# Substitutions in a minibinder against a bacterial Rieske (2Fe-2S) protein

Target, a bacterial Rieske (2Fe-2S) protein: MKIKICRQQDLAEGSVRTAKVLARTIAVIRIDGELYGLEADCKHMKASIARGKIEGHTITCPAHGWQYDIRTGACLNEPWAQLKTFPVVVEDGQVCVEVSV

Starting minibinder: GLSALDVEIPVKGEPPLHNVVVYYEDATAEELAEILVDEIEKNLGEKLSEEQKEKILDAARKILEEGKDEVTVQLSDDLTVTIRRQ

Computed backbone of the complex, before any changes:
Amino acid sequence: MKIKICRQQDLAEGSVRTAKVLARTIAVIRIDGELYGLEADCKHMKASIARGKIEGHTITCPAHGWQYDIRTGACLNEPWAQLKTFPVVVEDGQVCVEVSV
Amino acid sequence: GLSALDVEIPVKGEPPLHNVVVYYEDATAEELAEILVDEIEKNLGEKLSEEQKEKILDAARKILEEGKDEVTVQLSDDLTVTIRRQ
């Protein structure tokens, strides 16, 4: 299914929006004009990465400092830790994330 | 099916937080309120009081039972949450 997040003009560079989709939370992030969708719950302690510091394409979970590549969801600290990624598209000026249910 | 709400949480000195909450269309007001409480607590980083949770339940009833498209909930003197049908 396709979830409307916000208007394209409302998603600032380097900003994060979230969607709670049933049991999961998804972060939608804009970096260098590109849109990324990834699981928002950190693999360490399930804290949200949505308020994490963004430097380049790296987001740092605020709880214990685990770092993730926004483009791939890969954890830089633990190679086995992987955030699921979700396609993000723009339709009729709306940023949408595609979620399989 | 599924439906979506936009939850706007103002943050002092920052732009408001905008979060989308997806729920089952046949959810009860109690079920929707629980989802909303969890999302608000996660974004604030703090737990809501039982009185604040009651206000969110009342908002869920207005949305599901009264068919309102937008509800504003004053959770404290400094905290107002707006819930809008997407």

All structures and outcomes described here were predicted by computation rather than measured.

## p.Lys42Ile

Lys42, in the binder's first helix, formed a hydrogen bond with target Thr25 and a salt bridge with target Asp41. Its substitution by isoleucine was predicted to be neutral, and the starting design remained the template.

Ile42 packed against target Thr25 and Ser48, while binder Ile35 met target Lys20. The added packing may have offset the lost polar interactions.

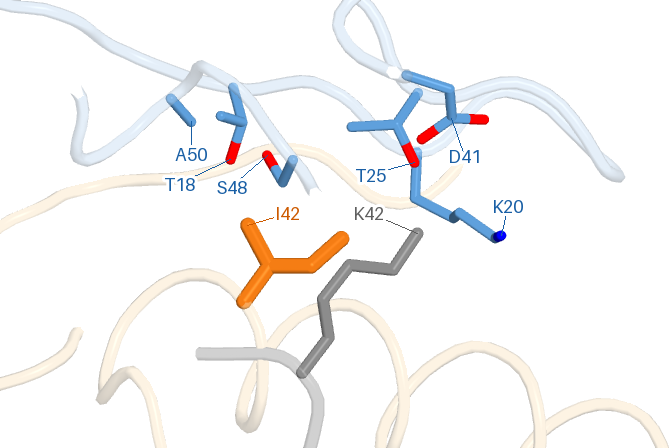
The p.Lys42Ile site, with the old side chain in gray, the new one in orange and target residues, including Thr25, Asp41 and Ser48, in blue. Each close-up shows one of several predicted models, with close polar atoms joined by dashes; the text goes by what most predictions agree on, which may be fewer bonds.

## p.Leu2Met

The next variant put methionine in place of Leu2, which lay against target Met1 in the binder's first strand. Predicted affinity hardly moved, so leucine stayed.

Binder Met2 reached both Met1 and Leu22 of the target. The two hydrophobic side chains are similar in size and apparently served equally well.

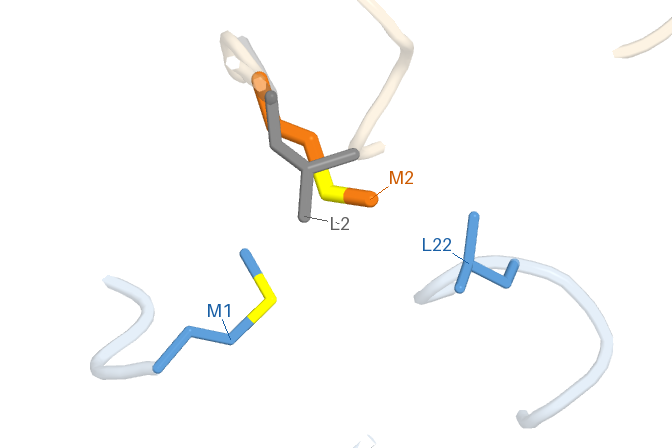
The p.Leu2Met site beside target Met1 and Leu22.

## p.Tyr24Phe

Tyr24, in the binder's second strand, rested on target Leu22. Changing it to phenylalanine, which removes only the hydroxyl, was predicted to be deleterious, and the variant was set aside.

No reliable binding pose emerged. The hydroxyl may have mattered to the binder's local structure, but the original contact did not explain the result.

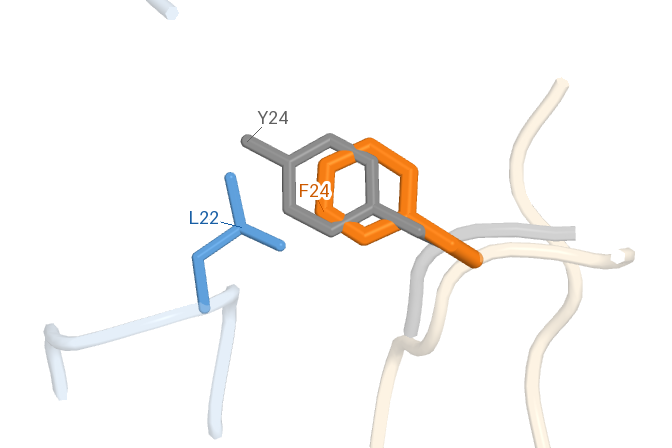
The p.Tyr24Phe site with target Leu22.

## p.Val20Arg

Arginine replaced binder Val20, a second-strand residue that packed against target Ile5 and Ala19 and shared backbone hydrogen bonds with target Thr18 and Lys20. The calculation disfavored this variant, and valine was retained.

The complex could not be modelled with confidence. A long, charged side chain probably fitted poorly against the nonpolar patch beside the paired strands.

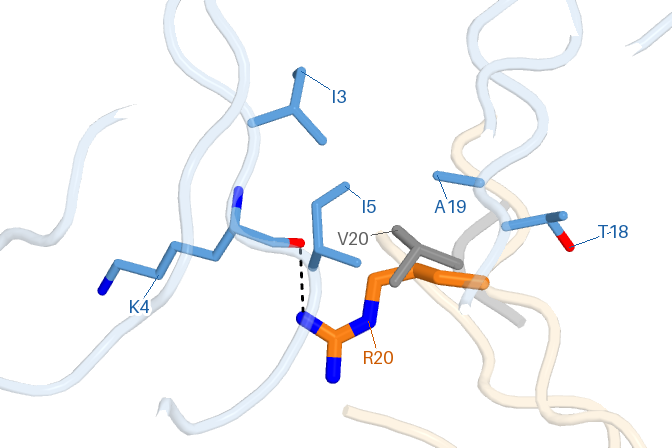
The p.Val20Arg site among target residues including Ile5, Thr18 and Ala19.

## p.Val22Asn

Further along that strand, binder Val22 contacted target Ile3 and Val21 and paired with the backbone of target Lys20. Asparagine here was expected to reduce affinity and was not adopted.

The binder's placement was again uncertain. Asparagine is polar and less inclined than valine to form a strand, so both packing and backbone pairing may have suffered.

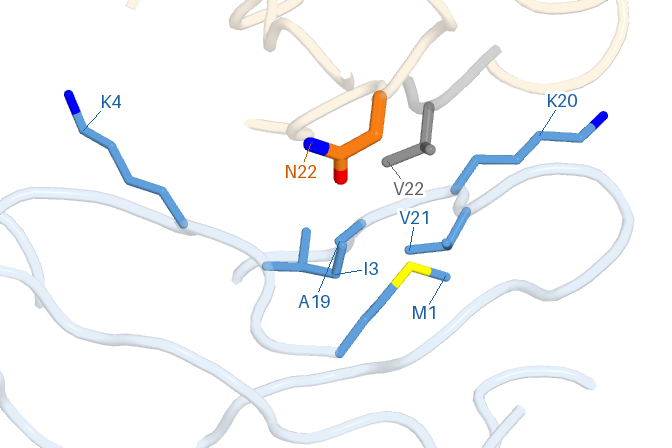
The p.Val22Asn site with target residues including Ile3, Lys20 and Val21.

## p.Glu39Asn

Glu39, in the binder's first helix, only grazed target Thr18 and Lys20. Exchanging it for asparagine left predicted affinity about the same, and the template stood.

Asn39 packed against target Lys20, as did binder Ile35 and Asp38, but binder Lys42 lost its hydrogen bond to target Thr25. These changes plausibly cancelled out.

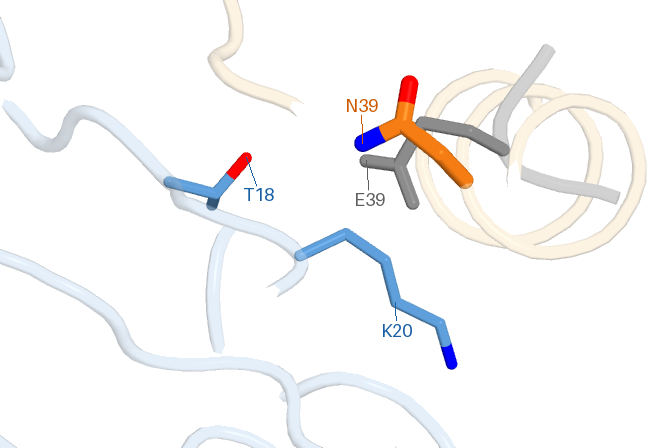
The p.Glu39Asn site near target Thr18 and Lys20.

## p.Asn19Leu

Leucine was substituted for Asn19, a residue of the binder's second strand that hydrogen-bonded to target Thr18. Predicted affinity increased greatly, and this variant became the template.

Leu19 itself only brushed target Thr18. Elsewhere, binder Val22 gained a backbone hydrogen bond with target Leu22, and binder Leu2 reached target Leu22 and Val101, although binder Lys42 lost its bond to target Thr25. The benefit may have been indirect: leucine suits a strand better than asparagine does and could have steadied the segment that pairs with the target.

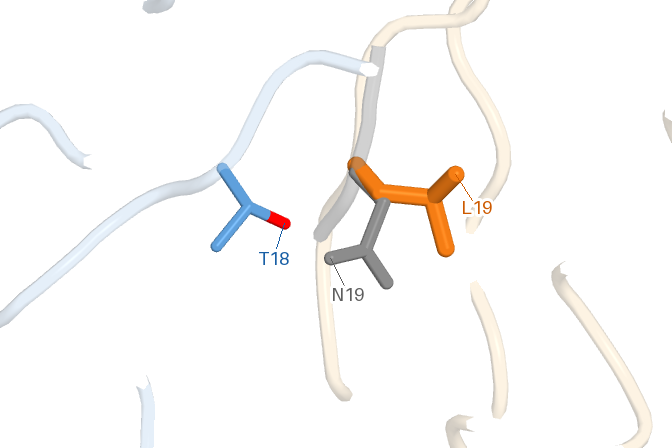
The p.Asn19Leu site with target Thr18.

## p.Val21Ala

On the new template, binder Val21, a second-strand residue in marginal contact with target Lys20, was shortened to alanine. The result was expected to be a much weaker binder and was discarded.

Ala21 made the same faint contact, but the backbone bond between binder Val22 and target Leu22 disappeared. The contacts alone hardly explained so large an effect. Valine's branched side chain may have supported the strand or the binder's own fold.

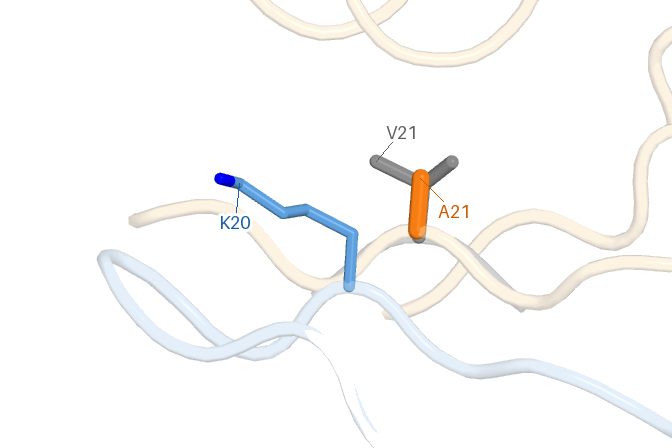
The p.Val21Ala site with target Lys20.

## p.Glu39Tyr

In the Leu19 template, binder Glu39 packed against target Lys20 and formed a salt bridge with it. Tyrosine at this position was predicted to be deleterious, so glutamate stayed.

Tyr39 kept the packing and hydrogen-bonded to target Thr18 and to the target backbone at Thr18, Ala19 and Lys20. These additional bonds apparently did not make up for the lost charge pair. The earlier, neutral asparagine substitution had been made in a template without that salt bridge to lose.

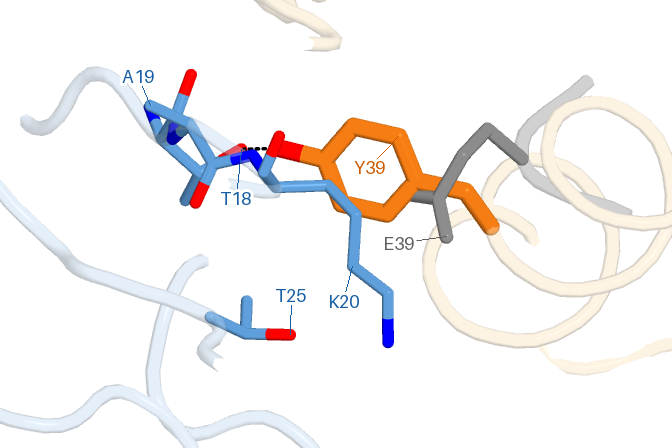
The p.Glu39Tyr site with target Thr18, Ala19, Lys20 and Thr25.

## p.Glu39Arg

The same binder glutamate, paired with target Lys20, was next changed to arginine. Predicted affinity decreased sharply, and the template was kept.

Arg39 lay against target Leu22 and bonded to its backbone, and the binder shifted. Binder His18 now paired with the backbone of target Lys20, while binder Val20 lost its pairing with target Thr18. Turning an attraction to the target's lysine into a repulsion probably helped displace the strand.

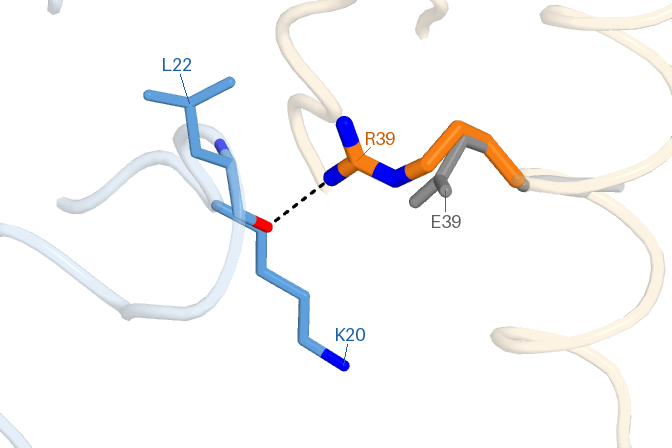
The p.Glu39Arg site with target Lys20 and Leu22, the old binder superimposed on the new pose.

## p.Lys42Gln

Binder Lys42, which in this template sat close to the like charge of target Lys20, was replaced by glutamine. The substitution was disfavored by the calculation and was not carried forward.

Gln42 found no consistent partner on the target, and the backbone bond between binder Val20 and target Thr18 was lost. Isoleucine had been tolerated in the starting design while adding packing, which suggested that keeping contact here mattered more than removing the charge.

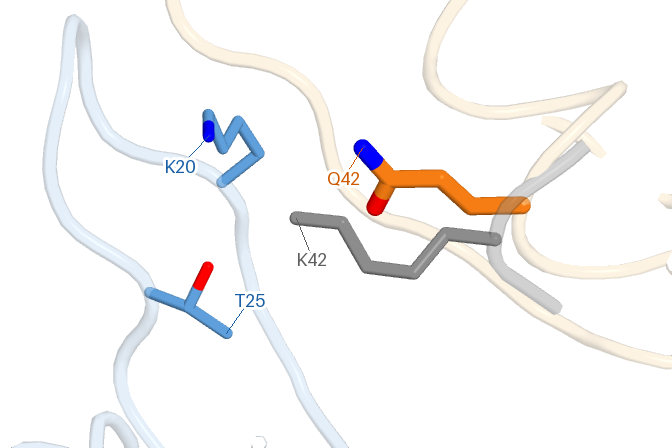
The p.Lys42Gln site near target Lys20 and Thr25.

## p.His18Phe

His18, in the binder's second strand, leaned on target Arg17. Phenylalanine in its place was predicted to be beneficial, giving a new template with both Phe18 and Leu19.

Phe18 packed against the same arginine, and the gain came despite the loss of the backbone bond between binder Val22 and target Leu22. A larger, less polar ring may have offered arginine a better surface, possibly including a cation–π interaction, in which a positive charge is drawn to an aromatic face.

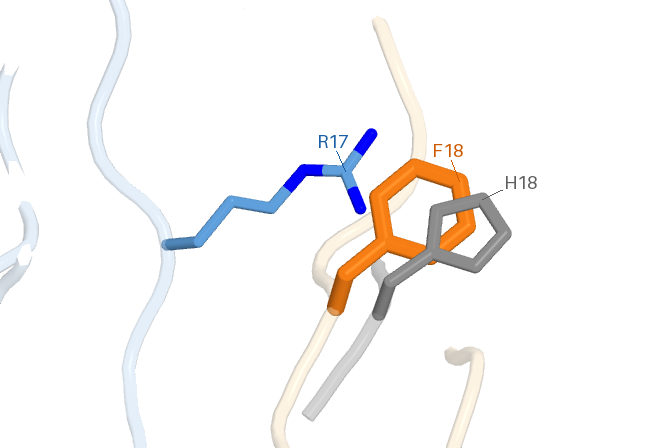
The p.His18Phe site with target Arg17.

## p.Val22Ile

Binder Val22, still touching target Ile3 and Val21 and paired with target Lys20, was enlarged to isoleucine. The calculation showed no clear preference, and valine remained.

Ile22 preserved these interactions, although binder Leu2 lost touch with target Leu22. Taken with the asparagine variant, this suggested that the site suited a branched hydrophobic residue but had little use for extra bulk.

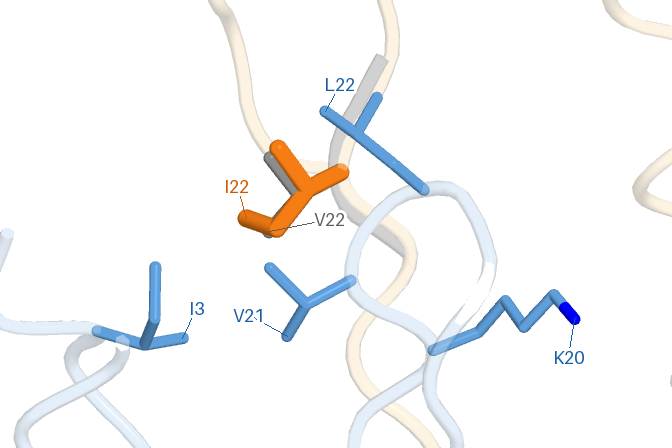
The p.Val22Ile site with target Ile3, Lys20, Val21 and Leu22.

## p.Asn43Leu

Asn43, in the binder's first helix, hydrogen-bonded through its backbone to target Arg51. Substituting leucine was expected to enhance affinity greatly, and Leu43 joined the template.

The backbone bond persisted, and binder Glu39 and Lys42 both gained hydrogen bonds to target Thr25. Because leucine added no target contact of its own, a likely explanation was that its stronger preference for a helix helped position those neighbors.

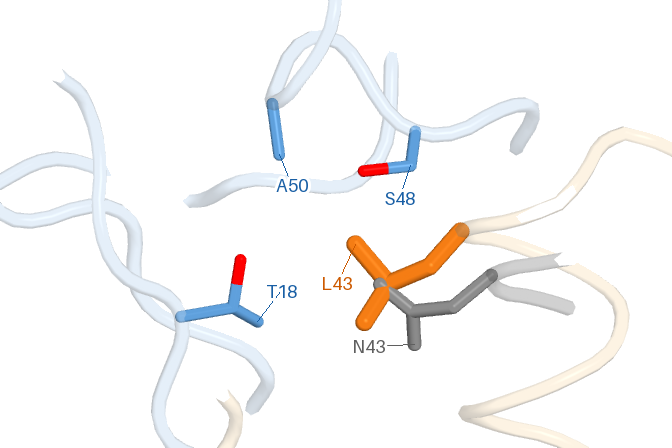
The p.Asn43Leu site with target Thr18, Ser48 and Ala50.

## p.Phe18Ala

Binder Phe18, which now paired with the backbone of target Thr18 as well as covering target Arg17, was cut back to alanine. This was predicted to be strongly deleterious, and phenylalanine was retained.

Ala18 scarcely reached either residue. Target Arg51 also lost its salt bridge with binder Glu14 and its packing with binder Leu17. Although binder Val20 and Val22 regained contacts, the ring seemed necessary to hold this end of the strand against the target.

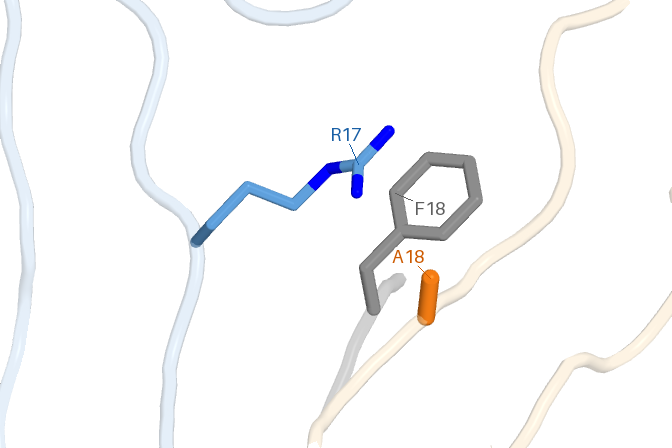
The p.Phe18Ala site with target Arg17.

## p.Phe18Ser

Serine was also tried in place of binder Phe18, the residue contacting target Arg17 and Thr18. The variant was expected to be a far weaker binder, leaving the template unchanged.

Ser18 hydrogen-bonded to target Arg17, but binder Glu14 lost its salt bridge to target Arg51, and binder Glu39 and Lys42 lost their bonds to target Thr25. A small polar contact was apparently no substitute for a broad aromatic surface.

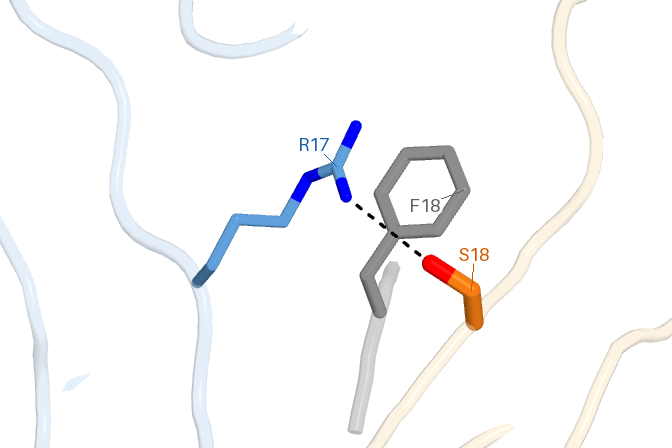
The p.Phe18Ser site with target Arg17.

## p.His18Phe + p.Asn19Leu + p.Asn43Leu

The best design combined these three substitutions. Its interface was modelled with confidence, and its predicted affinity was far higher than that of the starting design.

Final sequence: GLSALDVEIPVKGEPPLFLVVVYYEDATAEELAEILVDEIEKLLGEKLSEEQKEKILDAARKILEEGKDEVTVQLSDDLTVTIRRQ

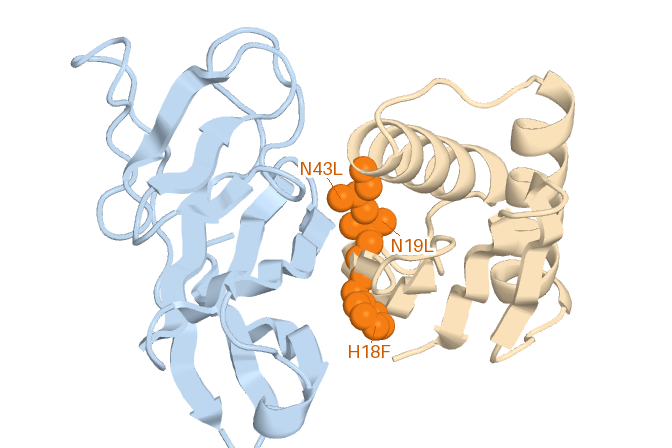
The whole final complex, with the target in pale blue, the binder in pale orange and the side chains of p.His18Phe + p.Asn19Leu + p.Asn43Leu as orange spheres.

The predictions favored a binder whose second strand paired with the target backbone at Thr18 and Lys20. Along that strand, they preferred phenylalanine at position 18 against target Arg17, valine at 20 against target Ala19, valine or isoleucine at 22 against target Ile3 and Val21, and tyrosine at 24 against target Leu22. Binder position 2 accepted either leucine or methionine.

On the binder's helix, the calculation favored Glu39 where it paired with target Lys20, and a residue at 42 able to reach target Thr25. The largest predicted gains came from leucine at binder positions 19 and 43, which, like binder Val21, probably supported the shape of the interface.

The changes to avoid, according to the predictions, were small side chains at binder positions 18 and 21, charged or polar ones on the nonpolar sites at 20 and 22, removal of the hydroxyl at 24, tyrosine or especially arginine at 39, and glutamine at 42. Added hydrogen bonds did not reliably raise predicted affinity when they came at the cost of aromatic packing or a salt bridge.